Scientist: The target is a bacterial ribokinase: MKRLLGLGDNVLDHYLYQKKMYPGGNALNVAVLSHKFGINSSYLGVLGNDKGGRHLLEVLKKEGIEISHIRVENGNNSYSKITLIDNDRVFMGSDLALSATLKLNKDDFDYIKNFDIIHTSIYSNLENELKKIKENGSKISFDFSDEFDNNYIEKVLPYIEYAFFSGSQMSEENIYKLLDKSEKNGVLLSIVTKGKEGAFCKVNGKIYRQNIFPVESVIDTLGAGDAFIARVLAGIITQEEVEVFLKEAAKEAANNCTWYGAFGYGVSI

The starting design is a 73-residue minibinder: MRRRFFFRPRNRRYYAEPLFSSLPFRGFPKKIRRIIEAVAEEMGDRAWFFLRDRFYYFRKDGDRVRLYRLRRE

Predicted complex (target, then binder):
């Protein structure tokens, strides 16, 4: 029975115009969403002991996410701040310091051995642990988001089995170059998403294209990218065909746009 | 020389490219003024914001504002 661990970042997304905060963060979202897609998923990261951190812990318990190795530290949980101006989402502050302070000890590596896929990201600040995680026997899924450059890619890619990139500003030519570079570095599956132009995926030398699915009434696009990743990883674990899990991932990304936050659970700030 | 900023959560380097010379705040488009007001109320007179896949930074010095686009290396 194959298992997934979300490893690293979490936040409370403060929706200032609602006076509410929602669970978030790439590693946390992928753990929760993949669990909702039927995967045995766990989460390891650092929470604060404030209202936000307590809310995250309660949400993870309610969702049935295994949390036995989570750290709770004194201080405020990591957060981001979001408002709306003329229907445009404006992010204006974030502090991932606490959730980006995770350091792995021997017990953590013993725990990590129980998982077939470790999902993490550029936001989790674990680049220096990737070699050791790979040598520990787990496959690494990594979300580069849109925050990468050539030097960063070259540092990280050699340890990655499943690579995800946000490329809304990339030309198709540069997308194909990135997919090819990833494969040449040993990546088994790489995906670049390009907003309304959908997803570009490379597996075993073959390029796949997946269109987006329309959403009649978009409520919130925050978390849709993480839903896509979570559904792809679920398909890998359950050994679905590439075309099948790309299509289902695009459907889940669209479905994610029909509620606030990545998976709801808004609470008063 | 362009200035570099370090932003959480990424601890990545950005540099600030001026979009305009310093202007009186009332000289900015209405939508930009609304955004800067909202961000300044929450984050202060020197702050960044992210809008439509791009980072911006502003400085308010009295009634004048400098607005920058933050570019990744």
């Amino acid at each position: 029975m194959k298992r997934l661990l979300g490893l690293g970042d979490n936040v409370l997304d403060h929706y200032l115009y609602q006076k509410k905060m929602y669970p978030g963060g790439n590693a946390l979202n992928v753990a929760v969403l993949s669990h909702k897609f039927g995967i045995n998923s766990s989460y390891l990261g650092v929470l604060g002991n404030d209202k936000g951190g307590r809310h995250l812990l309660e949400v993870l318990k309610k969702e049935g996410i295994e949390i036995s190795h989570i750290r709770v530290e004194n201080g405020n949980n990591s957060y981001s701040k979001i408002t709306l101006i003329d229907n445009d989402r404006v992010f204006m502050g974030s502090d991932l310091a606490l959730s980006a302070t995770l350091k792995l000890n021997k017990d953590d590596f013993d725990y990590i051995k129980n998982f077939d896929i470790i999902h993490t990201s550029i936001y989790s600040n674990l680049e220096n642990e990737l070699k050791k995680i790979k040598e520990n026997g787990s496959k690494i899924s990594f979300d580069f988001s849109d925050e990468f450059d050539n030097n960063y890619i070259e540092k990280v890619l050699p340890y990655i089995e499943y690579a995800f990139f946000s490329g809304s500003q990339m030309s198709e030519e540069n997308i194909y170059k990135l997919l090819d570079k990833s494969e040449k570095n040993g990546v088994l599956l790489s995906i670049v998403t390009k907003g309304k132009e959908g997803a570009f995926c490379k597996v075993n030398g073959k390029i796949y294209r997946q269109n987006i699915f329309p959403v009649e009434s978009v409520i919130d696009t925050l978390g849709a990218g993480d839903a896509f990743i979570a559904r792809v990883l679920a398909g890998i674990i359950t050994q679905e065909e590439v075309e099948v899990f790309l299509k289902e991932a695009a459907k889940e990304a669209a479905n994610n746009c029909t509620w606030y936050g990545a998976f709801g659970y808004g609470v008063s700030i | 020389m362009r200035r570099r900023f370090f932003f959480r959560p990424r601890n990545r380097r950005y540099y600030a490219e001026p979009l305009f010379s310093s202007l009186p705040f009332r000289g900015f488009p209405k939508k930009i003024r609304r955004i800067i007001e909202a961000v300044a109320e929450e984050m202060g007179d020197r702050a960044w914001f992210f809008l439509r896949d791009r980072f911006y930074y502003f400085r308010k010095d009295g009634d004048r504002v400098r607005l920058y686009r933050l570019r990744r290396e």

How does it sit?

Colleague: Every structure and outcome here comes from a computed prediction, with no lab measurement behind it. The binder's helix lies across target I85, V90 and M92, flanked by salt bridges to K81, D86 and D88. In its third strand, F50 pairs backbones with target F91, while binder R10 and R12 reach target Y123 and E147.

Scientist: Take N11E first. Binder N11, in the second strand, has no lasting contact with the target. What happens?

Colleague: The predicted effect is positive, and this design becomes the parent. E11 makes no lasting contact either, but the binder shifts: its R4 reaches target D13, F91 and L222, while its R10 stops resting against Y123. The contacts don't explain how the mutation brings this about.

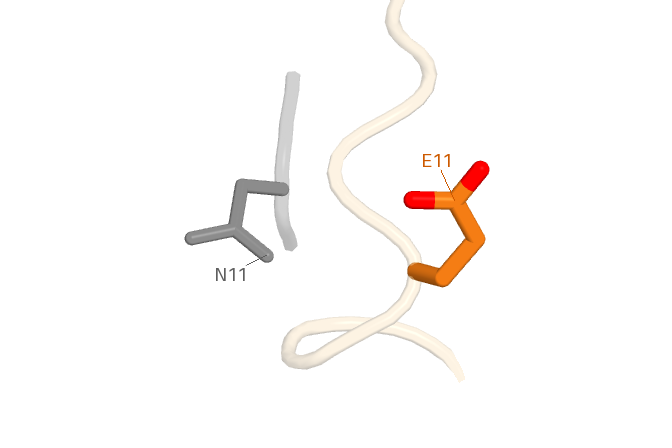
N11E, with the old binder laid onto the new pose, the old side chain gray and the new one orange; target residues, blue in the close-ups, are too distant to appear here. Here and below, any dashes link polar atoms that lie close in one sampled model; a bond that most other predictions lack is treated as absent in the text.

Scientist: And P9G+M43E? Binder P9 is in a loop with no steady partner, and M43, in the helix, rests against target M92 and G93.

Colleague: The pair has a positive predicted effect, so the parent now carries N11E+P9G+M43E. E43 keeps the old packing and adds a salt bridge to target K81. The pose shifts again, giving up the R4 contacts, and binder G9 and F6 form backbone hydrogen bonds with target D95. Glycine offers flexibility and a backbone NH that proline lacks, while glutamate complements lysine. Either mutation, or both, could be responsible.

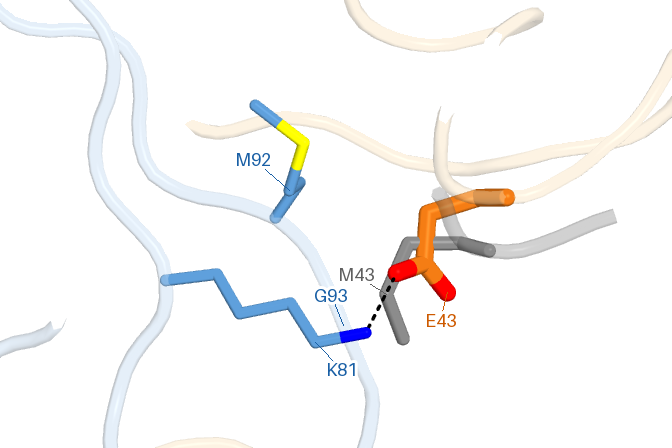
M43E with target K81, M92 and G93.

Scientist: What about R12I? Binder R12, in the second strand, forms a salt bridge with target E147.

Colleague: Its predicted effect is negative. I12 finds no stable partner. New contacts appear elsewhere, including binder F7 against target Y123, but they apparently cannot replace the charge pair.

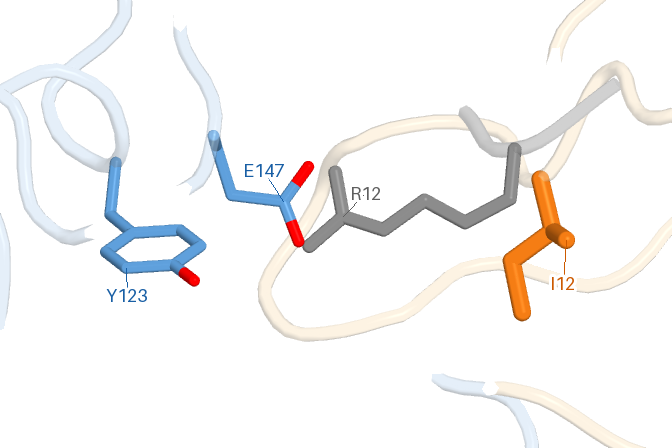
R12I with target Y123 and E147.

Scientist: Consider F6L+R34K. Binder F6, in the first strand, hydrogen-bonds through its backbone to target S94 and D95 and leans on L96. R34, in the helix, lies against I85 and pairs with D86.

Colleague: Together they have a strongly negative predicted effect. K34 keeps the arginine's partners, but L6 only grazes S94, and binder G9 loses its bond to D95. The aromatic ring may help seat this stretch, though this design cannot separate the mutations.

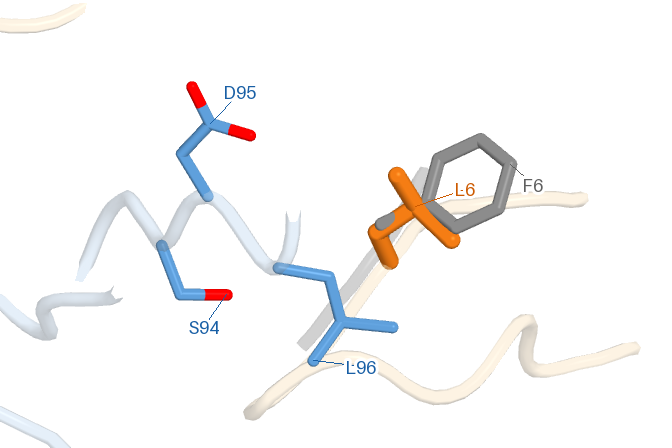
F6L with target S94, D95 and L96.

Scientist: How does E43Q fare? The binder's glutamate pairs with target K81 and touches M92 and G93.

Colleague: The prediction is strongly negative. Q43 retains only M92, and the binder's backbone bonds to D95 disappear. Glutamine is nearly the same shape but neutral, which suggests that the charge matters here.

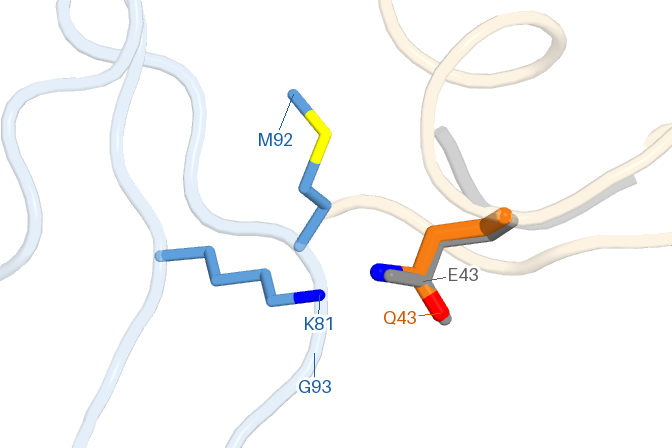
E43Q with target K81, M92 and G93.

Scientist: Suppose F6M replaces the binder residue that meets target S94, D95 and L96.

Colleague: That has a negative predicted effect. M6 merely brushes S94, and binder G9 again lets go of D95. Neither methionine nor leucine retains the L96 contact, so a broad, rigid ring probably suits this spot better than greasy character alone.

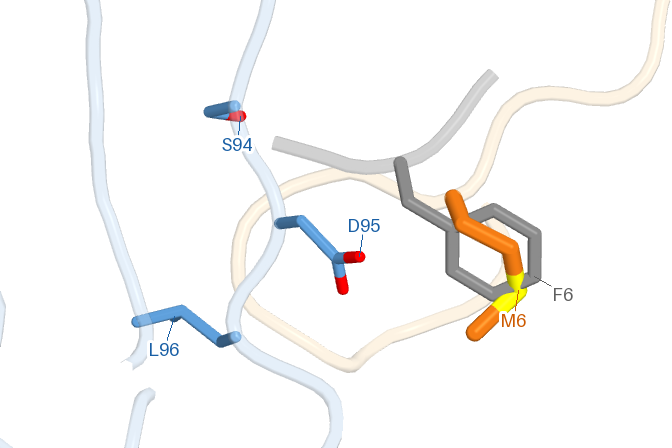
F6M with target S94, D95 and L96.

Scientist: What of F49W? Binder F49 is in the third strand, against target V90.

Colleague: The predicted effect is negative by a wide margin. W49 still touches V90, but binder F6 and G9 lose their bonds to D95, and E42 no longer nestles against target K81. The larger ring may disturb how the binder sits.

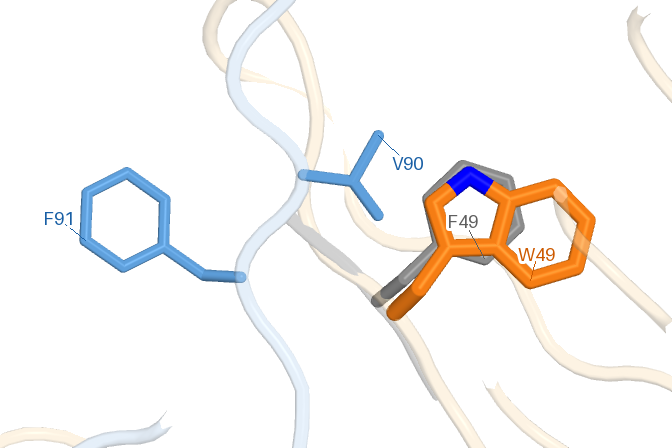
F49W with target V90 and F91.

Scientist: And R34K alone, where the binder's arginine meets target I85 and D86?

Colleague: It comes out negative in the prediction, though less so than F6L+R34K, implying that F6L adds harm of its own. K34 keeps both partners, yet the backbone bonds to D95 go, as does binder W48's contact with target F91. The local contacts don't explain this, but positive charge alone seems insufficient.

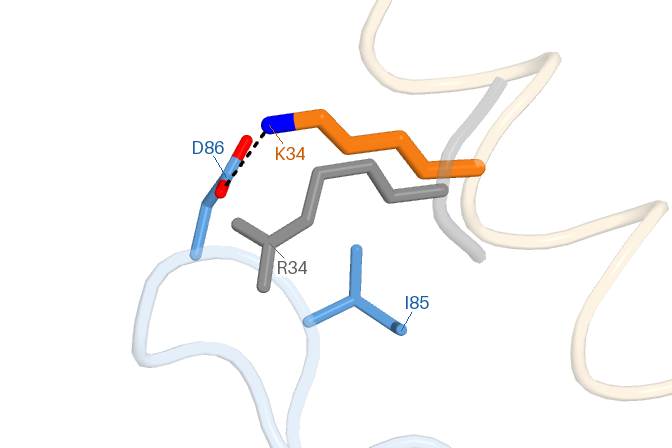
R34K with target I85 and D86.

Scientist: Next is V39I. Binder V39, in the helix, sits against target M92.

Colleague: A large negative effect is predicted. I39 still meets M92, but along the helix, binder K31, R34 and E43 lose packing against target D88, I85 and G93, respectively. Perhaps the fit is so close that an extra methyl group displaces the helix.

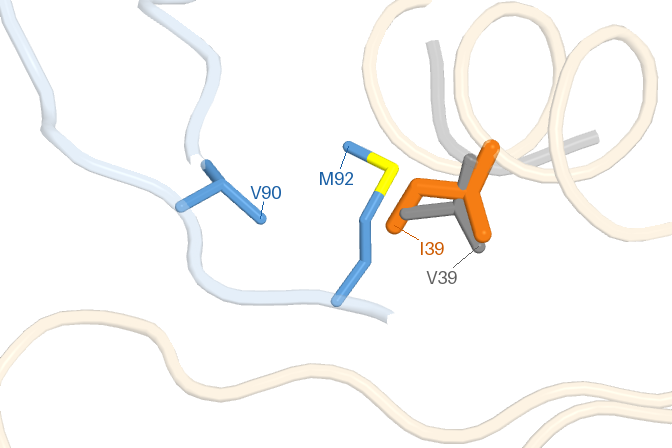
V39I with target V90 and M92.

Scientist: What does E43K do, reversing the binder's charge beside target K81, M92 and G93?

Colleague: The predicted effect is sharply negative. K43 hardly reaches M92 and G93, the salt bridge is gone, and so are the backbone bonds to D95. Repulsion from K81 may contribute, but neutral glutamine also does much worse, so losing the attraction could be enough.

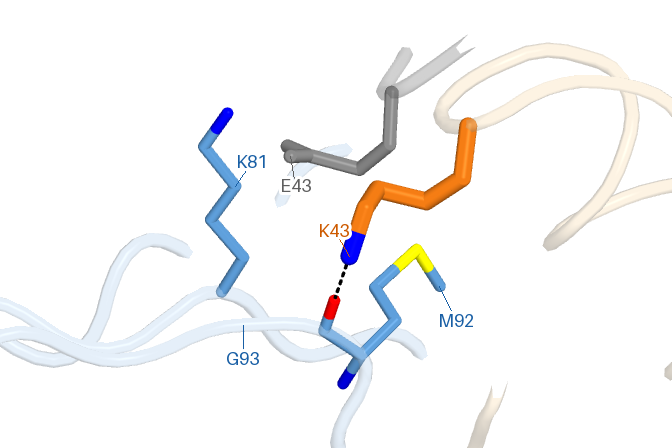
E43K with target K81, M92 and G93.

Scientist: How about I35M+R54N? Binder I35, in the helix, covers target I85 and V90. R54, in the fourth strand, hydrogen-bonds to Q169.

Colleague: For this pair, the prediction is heavily negative. M35 keeps I85 but loses V90, N54 has no steady partner, and the D95 backbone bonds break. Methionine may fit the hydrophobic patch less snugly, and asparagine may be too short to reach Q169. Their shares of the loss are unknown.

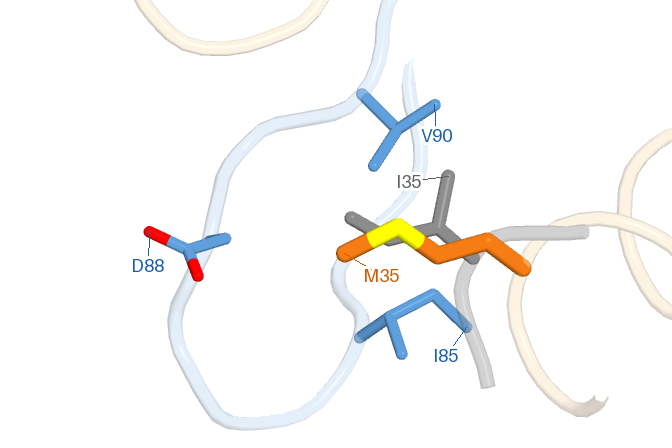
I35M with target I85, D88 and V90.

Scientist: Then R10P+A38V. Binder R10, in the second strand, lies along target I122 and Y123, while A38, in the helix, just skims T83 and I85.

Colleague: The combination has a large negative predicted effect. P10 contacts Y123 and N125, and V38 settles against I85, but the D95 backbone bonds and binder R12's salt bridge to E147 are lost. Proline could distort the strand, or valine could crowd the helix; neither is isolated.

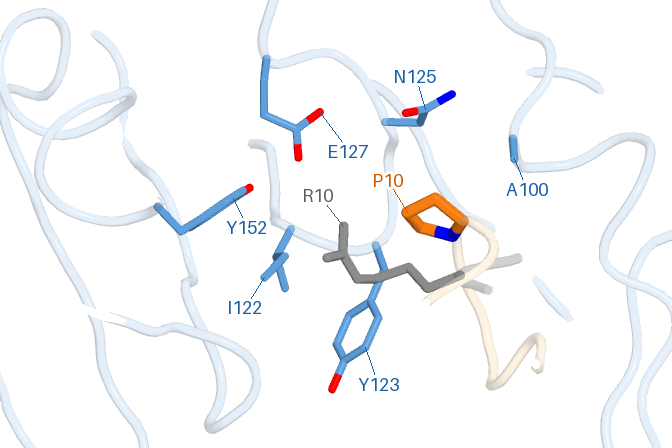
R10P with target A100, I122, Y123, N125, E127 and Y152.

Scientist: What happens with R8F? Binder R8 is in a loop, resting against target Y123.

Colleague: Here the predicted effect is negative. F8 keeps Y123 and gains L96, while binder F6 loses S94, D95 and L96. The new ring may compete with F6 for that surface, so an added hydrophobic contact need not be a net gain.

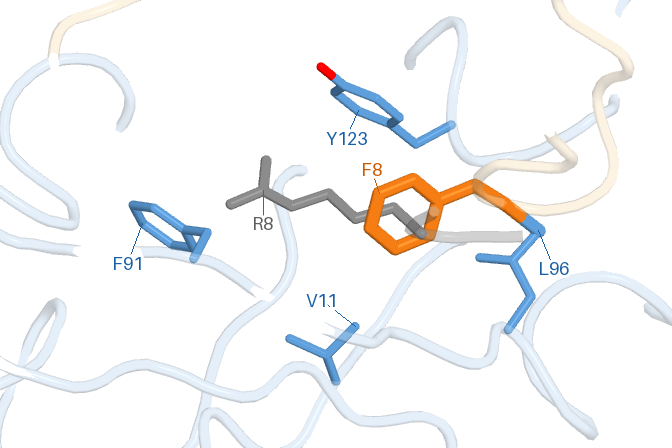
R8F with target V11, F91, L96 and Y123.

Scientist: And K31L? Binder K31, in the helix, touches target D86 and D88, forming a salt bridge with D88.

Colleague: The change is predicted to be negative. L31 lies against I85 and D86 but gives up D88. This acidic loop probably prefers a positive partner to extra hydrophobic packing.

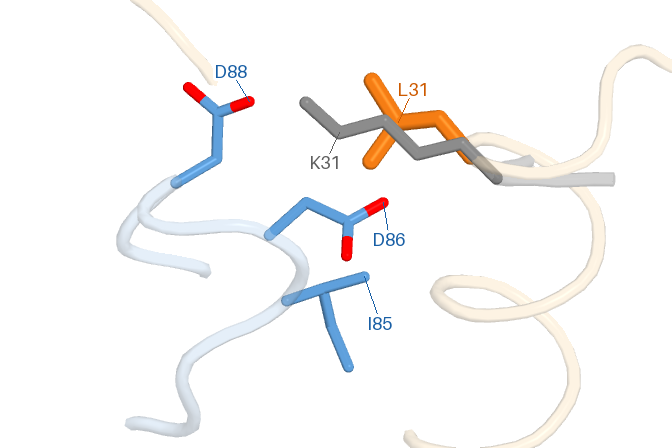
K31L with target I85, D86 and D88.

Scientist: Take R8K+E43D. Binder R8 leans on target Y123, and E43 pairs with K81 while touching M92 and G93.

Colleague: Both charges are preserved, yet the predicted effect is negative. K8 keeps Y123. D43 keeps the salt bridge and hydrogen-bonds to the G93 backbone, but loses the packing. Binder F6 also releases S94, D95 and L96, as it does with R8F. Arginine may support that neighbor, or aspartate may be too short; the pair leaves this open.

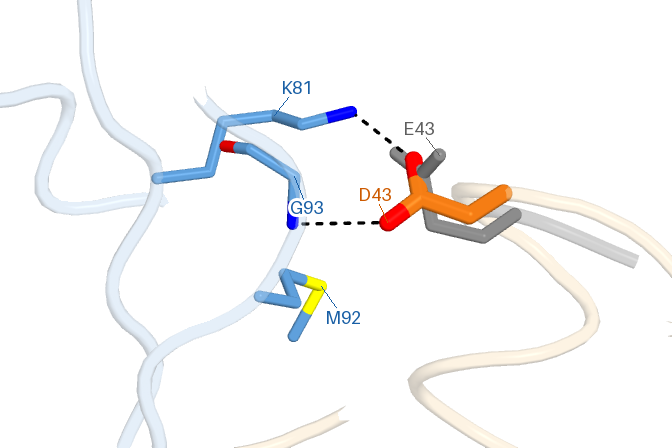
E43D with target K81, M92 and G93.

Scientist: What about I35L+W48L? Binder I35 covers target I85 and V90, and W48, in the third strand, spans F91, M92 and G93.

Colleague: The predicted effect is negative, and large. L35 scarcely meets I85, L48 only brushes M92 and G93, and binder F6 loses its hydrogen bonds to S94 and D95. Leucine probably reproduces neither isoleucine's shape nor tryptophan's broad face, though the blame cannot be divided.

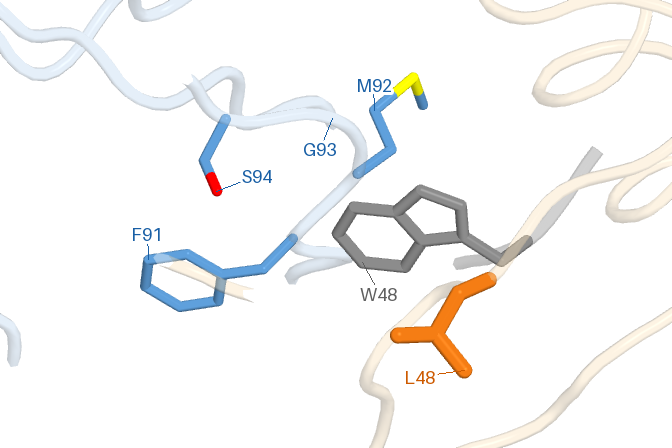
W48L with target F91, M92, G93 and S94.

Scientist: Which design is best overall?

Colleague: The one with N11E+P9G+M43E. It is predicted to be far better than the start, with a confidently modelled interface: MRRRFFFRGRERRYYAEPLFSSLPFRGFPKKIRRIIEAVAEEEGDRAWFFLRDRFYYFRKDGDRVRLYRLRRE

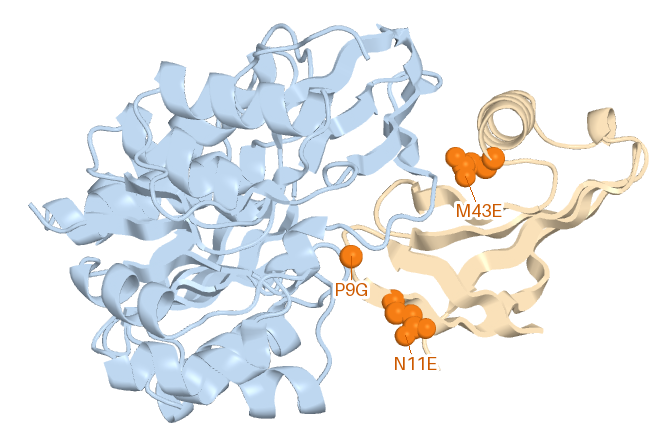
The final complex, with the target pale blue, the binder pale orange and the side chains that differ from the start as orange spheres.

Scientist: So what does this target want from a binder?

Colleague: The predictions favor closely fitted hydrophobic side chains over target I85, V90, F91 and M92, supplied by binder I35, V39, W48 and F49. Around them, they favor complementary charges: binder E42 and E43 for target K81, K31 and R52 for D88, R34 for D86, and R12 for E147.

They also favor backbone pairing, from binder F50 to target F91 and from F6 and G9 to D95, with an aromatic ring at position 6 and arginine at 8. The D95 bonds vanish in many poorer designs, even after distant mutations. Binder E11 is favored too, for reasons the contacts leave unclear.

The predictions argue against removing the charges at binder positions 12, 31 and 43, enlarging 39 or 49, or assuming that a conservative swap such as R34K is harmless.